# Mutating a nanobody against a RidA family protein

The target is a RidA family protein from Alphaproteobacteria. The site spans a short helix near its N-terminus, neighbouring strands and loops, and a loop near its C-terminus. The binder is a 124-residue nanobody.

Target sequence: MERLSSGSTWEERSGYSRAVVSNGFVFVSATAATGQDGEVLCKGDLHGQTRAIFLKLEEVLTRAGSGLDRVVQTRLYITDIARWAEAGRAHAEVFGDARPAMSLVHVLPFLDPDMLIEGELVAAVG

Starting binder: QVQLQESGGGLVQAGESLRLSCAASGGTSSLYAMGWFRQAPGKEREFVASILVKSGKTYAMDFVKGRFTISRDNSKNTLYLQMNSLKPEDTAVYYCAAIDAPPDSIGIDFEQYWGQGTQVTVSS

A model of the two together, with the target as the first chain:
Amino acid sequence: MERLSSGSTWEERSGYSRAVVSNGFVFVSATAATGQDGEVLCKGDLHGQTRAIFLKLEEVLTRAGSGLDRVVQTRLYITDIARWAEAGRAHAEVFGDARPAMSLVHVLPFLDPDMLIEGELVAAVG
Amino acid sequence: QVQLQESGGGLVQAGESLRLSCAASGGTSSLYAMGWFRQAPGKEREFVASILVKSGKTYAMDFVKGRFTISRDNSKNTLYLQMNSLKPEDTAVYYCAAIDAPPDSIGIDFEQYWGQGTQVTVSS
Repeated sequence: MERLSSGSTWEERSGYSRAVVSNGFVFVSATAATGQDGEVLCKGDLHGQTRAIFLKLEEVLTRAGSGLDRVVQTRLYITDIARWAEAGRAHAEVFGDARPAMSLVHVLPFLDPDMLIEGELVAAVG
Repeated sequence: QVQLQESGGGLVQAGESLRLSCAASGGTSSLYAMGWFRQAPGKEREFVASILVKSGKTYAMDFVKGRFTISRDNSKNTLYLQMNSLKPEDTAVYYCAAIDAPPDSIGIDFEQYWGQGTQVTVSS
């Protein structure tokens, strides 16, 4: 079992890994649409935040020997369920023919409501 | 490292007001956001209201909107919750929470500093 870190202090504080590789899969923790300095990206733009999340997750997948074309499951956490189609369009653009299993979950607002969505995924390794 | 201490709770009658305070100390970095949560006996802790420290933008849940006002005094590093028109269903332990950076993840990965809580009891 291999654990990957992104160097975030949150990982140590909450006792989690950026990703875990086990039994031919990589499990990647939920990830926000934040930049390197912690700013919320694409404010007001749910489609843009969804794409930004998957770009961040792609970097982690590459380190694990995987890629977006090998993703088998995604889970998205959205604060405004009425806008689900915006997240769905971004998801379809990112995954194309990979067509992972997908869940979309309605959640309460974050302490910073400019954070509209987070995402997590599981991918095959190798 | 940030320490939060609530005060201002107590026993009041329905329709009355209370003002909760939360003093923040011990941190060396700016806080990103502060907020209030509450937990009634036998129930899950629930979000009440929050404020973004830099912009001063505030948020409140619909069940308290118009009755509760969150504010912060930057010079005293103190968060307030003005609670008006209190109802028996507002009875709970009220917790102050803070975060010193935007979270990398949500839900279970959100690390917050928490106070010990202050009891608010509203009798009918």

Residues are numbered sequentially along each chain, not by an antibody scheme. Every structure and binding change here is a computational prediction rather than an observation. Each round mutates the baseline, the best binder so far.

## Round 1: S50T/S105A

The binder's S50, in CDR2, packs against target L111 and hydrogen-bonds to its backbone. S105, in CDR3, bonds to the backbone of target A30. The S50T/S105A form is predicted to grip less tightly and is dropped. It has no reliable pose. Alanine cannot make the serine's bond and threonine may crowd L111, but we cannot separate the two.

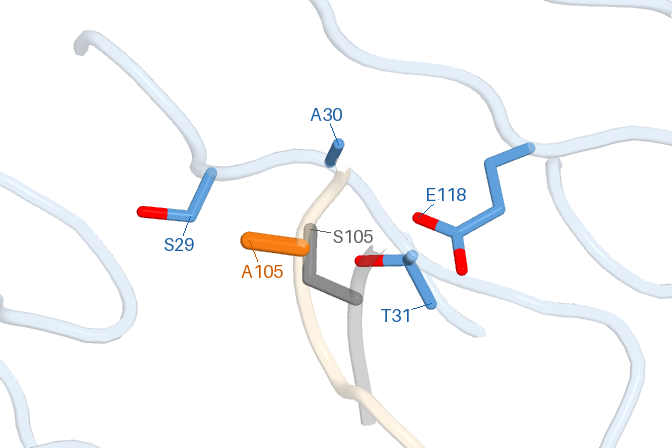
S105A near target A30, T31 and E118, with the old side chain gray, the new one orange and target residues blue. Each close-up shows one of several predicted models, with close polar atoms joined by dashes; some don't hold up in repeat predictions, and the text doesn't count them.

## Round 2: Y59Q

Y59, in CDR2, rests against target P113. If we introduce Y59Q, the model shows tighter binding, and this becomes the baseline. Glutamine keeps the P113 contact and adds a hydrogen bond to the target's F110 backbone, so a flexible amide seems to suit this loop better than a ring.

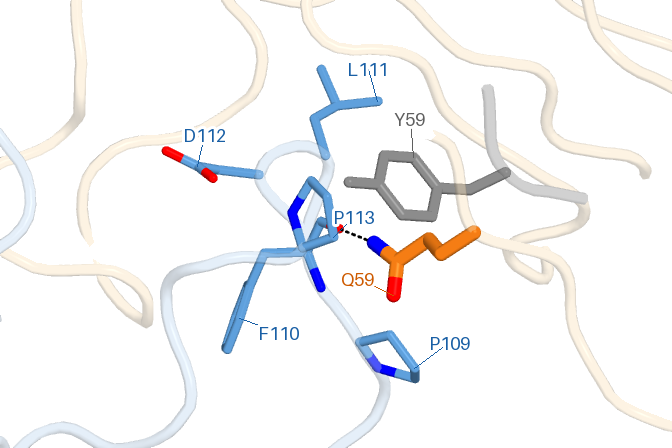
Y59Q beside the target loop from P109 to P113.

## Round 3: Q59M

The new Q59 touches target P113 and bonds to the F110 backbone. Once Q59M is made, the predicted interaction is undermined, so glutamine stays. No pose is dependable, but methionine has similar reach without the amide, which suggests the hydrogen bond matters.

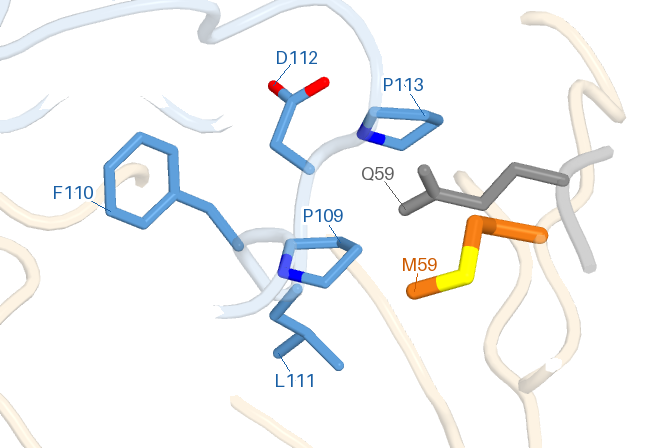
Q59M beside the target loop from P109 to P113.

## Round 4: I106Q/D109N

In CDR3, I106 packs against target A32, F110, M115 and E118, with its backbone bonded to E118. D109 touches target W10 and bonds to Y16. With I106Q/D109N in place, the binder roughly matches the baseline in the model and is not kept. Q106 loses some packing but bonds to the target's M115 backbone, while N109 keeps the Y16 bond. Gains and losses may cancel.

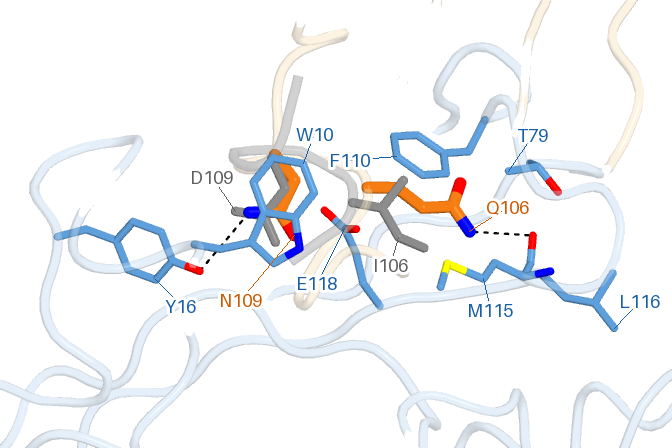
I106Q/D109N among target W10, Y16, F110, M115 and E118.

## Round 5: K57H/P103Q

K57, in CDR2, lies against target P113 and forms a salt bridge with D114. P103, in CDR3, touches target M115. Swapped into the baseline, K57H/P103Q boosts predicted binding, and both mutations carry forward.

H57 keeps the P113 contact and hydrogen-bonds to D114, while Q103 meets target W10. Binder I106 gains target Y77, and binder G107 loses a backbone bond to E118. Removing the proline may let CDR3 settle differently, though either mutation could be responsible.

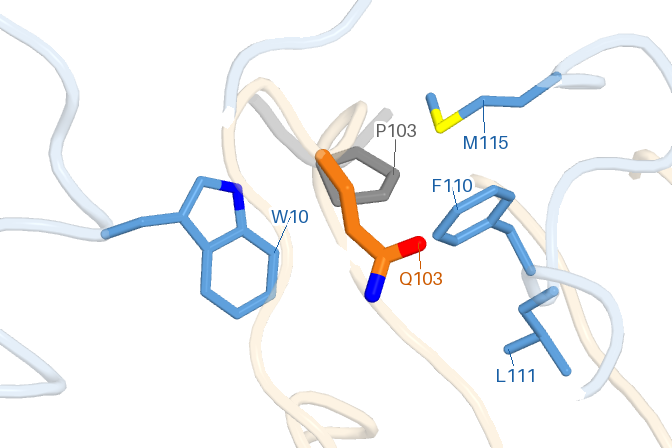
P103Q among target W10, F110, L111 and M115.

## Round 6: P102A/S105D

In CDR3, P102 touches target G38 and bonds through its backbone to W10. S105 lies against target Y16 and bonds to the A30 backbone. The P102A/S105D form is expected to grip far less tightly and is discarded. With no trustworthy pose, we can only suspect a slackened loop or a poorly accommodated negative charge.

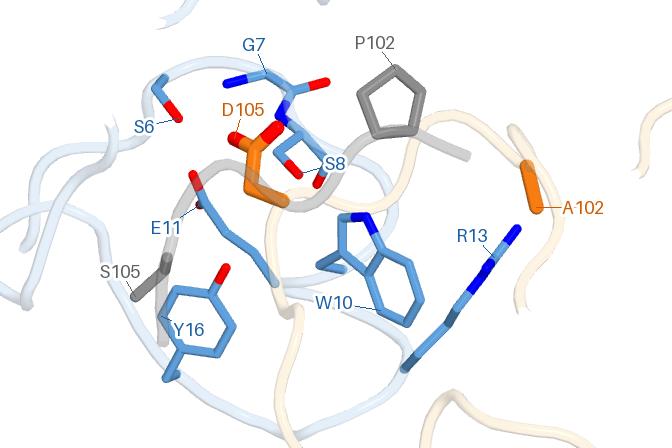
P102A/S105D laid onto the baseline's pose, near target W10, E11, R13 and Y16.

## Round 7: D104Y/I106L

D104, in CDR3, hydrogen-bonds to target S8 and forms a salt bridge with R18. I106 packs against target Y77, F110 and E118. If we introduce D104Y/I106L, we see much looser predicted binding, and the baseline stands. The model cannot place this variant with confidence. Losing the charge that pairs with R18 is a plausible cause, though leucine may contribute.

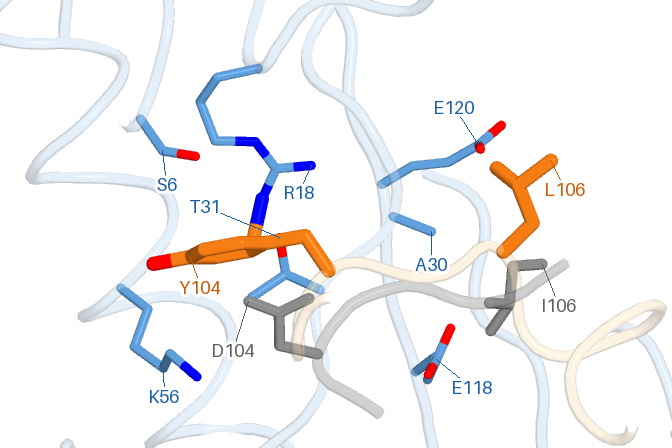
D104Y/I106L near target R18, A30, T31 and E118.

## Round 8: L52S

L52, in CDR2, presses against target D112 and P113. Once L52S is made, the computed interaction is greatly strengthened, giving a new baseline.

Serine only grazes the target's D112 to D114 stretch. The gains are in CDR1, where Y32 now packs against target G38 and bonds to its backbone, and A33 reaches target D112. Some contacts go, including the bond from binder S105 to target A30. Probably the bulky, greasy leucine sat badly against this acidic loop, and removing it lets CDR1 seat better.

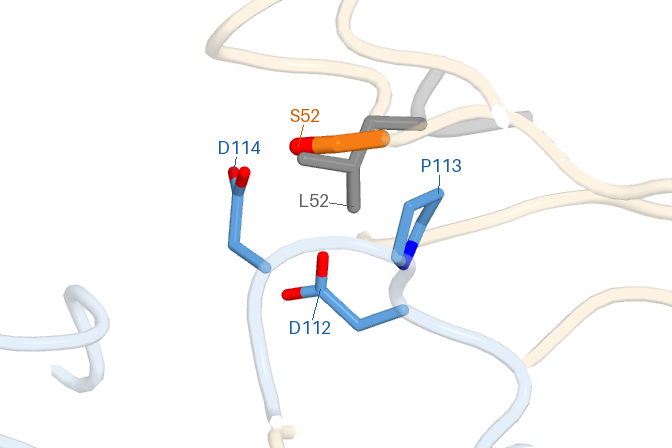
L52S facing target D112, P113 and D114.

## Round 9: Y32A

Y32, in CDR1, bridges target G38 and D112, packing and hydrogen-bonding at both. With Y32A in place, the binder is predicted to underperform the baseline, so tyrosine stays. Alanine merely brushes D112, and the pose shifts. Binder I99, A101 and P102 lose contacts with target W10, although CDR3 gains others at S6 and G38. The tyrosine appears to hold the whole binder in register.

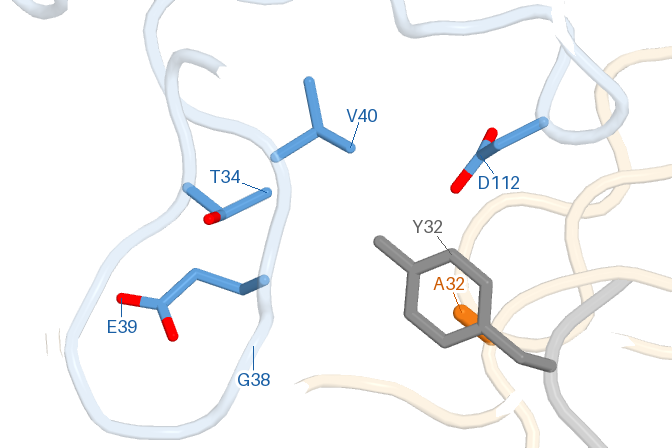
Y32A near target G38, E39, V40 and D112.

## Round 10: G35M

The binder's G35, in CDR1, makes only glancing contact with target L111. Swapped into the baseline, G35M severely impairs modelled binding and is rejected. No convincing pose emerges. Glycine may be leaving room that L111, or the nanobody's own fold, needs.

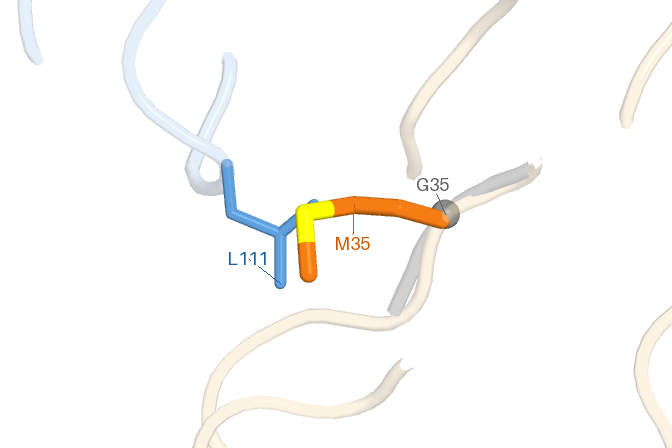
G35M laid onto the baseline's pose, beside target L111.

## Round 11: S105N

S105 now simply rests against target Y16. The S105N form is predicted to grip about as tightly, and we keep serine. Asparagine retains Y16 and adds a bond from its backbone to target E118, but neighbouring D104 loses its packing on target W10 and its bond to Y16. It looks like an even trade.

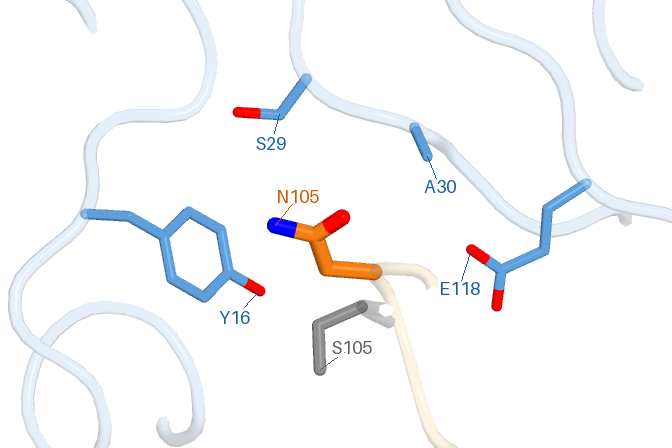
S105N among target Y16, S29, A30 and E118.

## Round 12: G35Y

We return to binder G35, just within reach of target L111. If we introduce G35Y, the model gives far looser binding, and glycine stays. Again there is no credible pose. A ring fares as poorly as a flexible chain, which points to a lack of space.

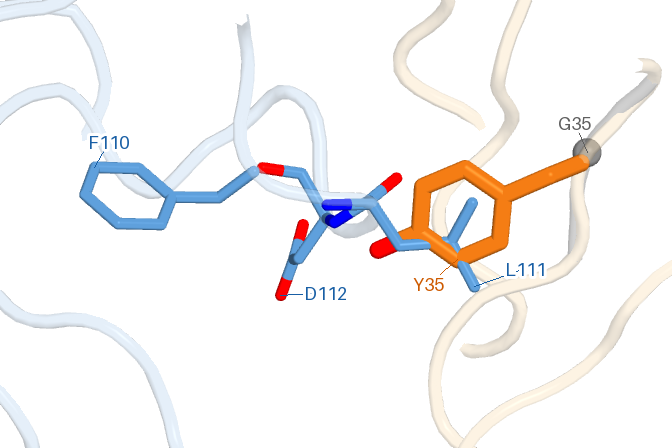
G35Y laid onto the baseline's pose, near target F110, L111 and D112.

## Round 13: S52A/S105D

Binder S52 skims target D112 to D114, and S105 touches target Y16. Once S52A/S105D is made, the predicted interaction is weakened, and the pair is dropped. A52 sits much as serine did, but D105 leaves Y16 and only grazes target A30. Binder D100 loses its salt bridge to target R13, and Q103 loses target F110. Aspartate near the target's acidic E118 may unsettle CDR3, though it is never tested alone.

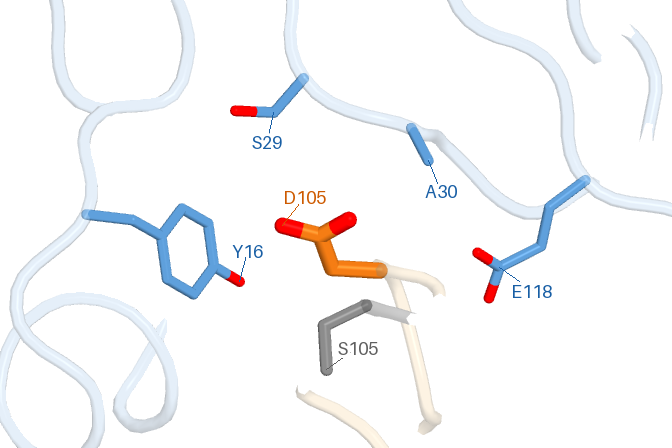
S105D among target Y16, S29, A30 and E118.

## Round 14: H57Q/D104Y

H57 packs against and bonds to target D114. D104 pairs with target R18, bonds to S8 and Y16, and touches W10, close to the like-charged E11. With H57Q/D104Y in place, the binder falls far short of the baseline in the prediction and is discarded. Q57 touches only target P113, and Y104 trades the aspartate's network for a backbone bond with target T31. Both D104Y variants fare badly, which implicates that mutation without isolating it.

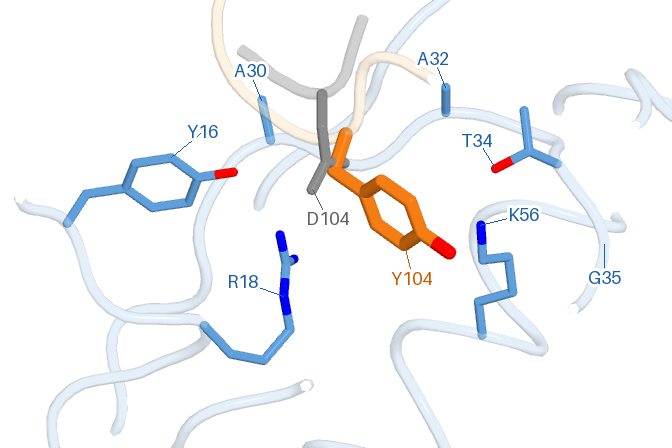
D104Y near target Y16, R18, A30 and A32.

## Round 15: I99V

I99, in CDR3, packs against target W10 and L111. Swapped into the baseline, I99V impairs predicted binding, so isoleucine stays. Valine touches both residues still, but binder Q103 loses target F110 and D104 slips away from W10 and E11. Isoleucine's extra carbon may fill space that keeps CDR3 seated.

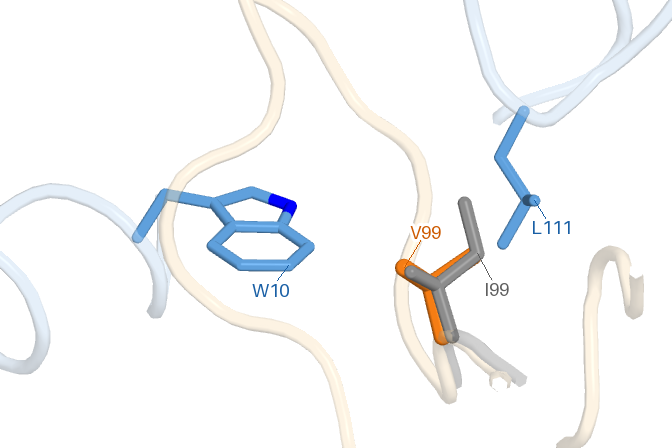
I99V with target W10 and L111.

## Round 16: G35I/D100E

Binder G35 lies at the edge of target L111, and D100, in CDR3, forms a salt bridge with target R13. The G35I/D100E form is expected to grip far less tightly and is rejected. Its pose is unresolved. The earlier mutations at position 35 make isoleucine the suspect, so we learn little about glutamate.

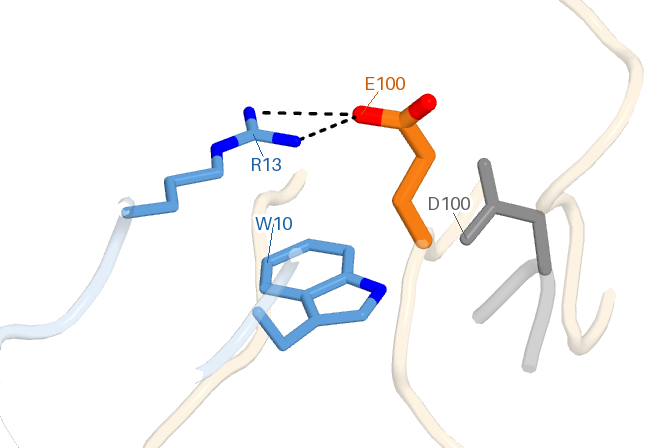
D100E near target W10 and R13.

## The final binder: L52S/K57H/Y59Q/P103Q

The best design is the baseline from round 8. It has a confidently modelled interface and is predicted to bind far better than the start.

Final binder: QVQLQESGGGLVQAGESLRLSCAASGGTSSLYAMGWFRQAPGKEREFVASISVKSGHTQAMDFVKGRFTISRDNSKNTLYLQMNSLKPEDTAVYYCAAIDAPQDSIGIDFEQYWGQGTQVTVSS

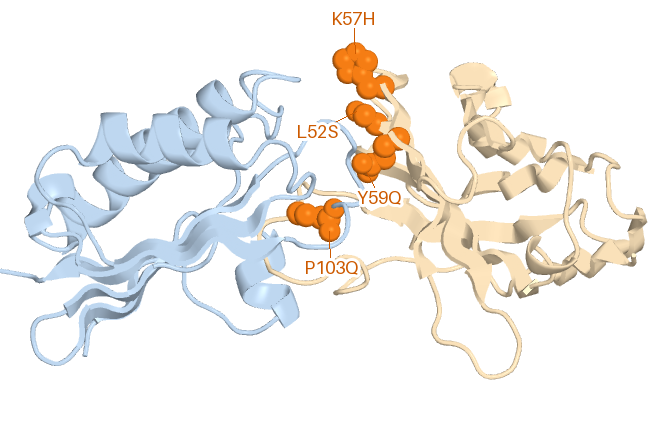
The final complex, with the target pale blue, the binder pale orange and the mutated side chains as orange spheres.

## What this target wants

The predictions favor a binder that surrounds target W10 and L111 with closely fitted side chains and meets the nearby backbone and charges with polar groups. On the binder, that means isoleucine at 99, tyrosine at 32 to span target G38 and D112, and aspartates at 100 and 104 facing target R13 and R18.

Along the target's P109 to D114 loop, they favor a small residue at binder position 52, serine at 50 and glutamine at 59, the last two bonding to the backbone. H57 and Q103 are favored as a pair, and position 105 accepts serine or asparagine.

They argue against bulk at 35, leucine at 52 and shortening 32 or 99. Less certainly, since these came only with other mutations, they disfavor tyrosine at 104 and aspartate at 105.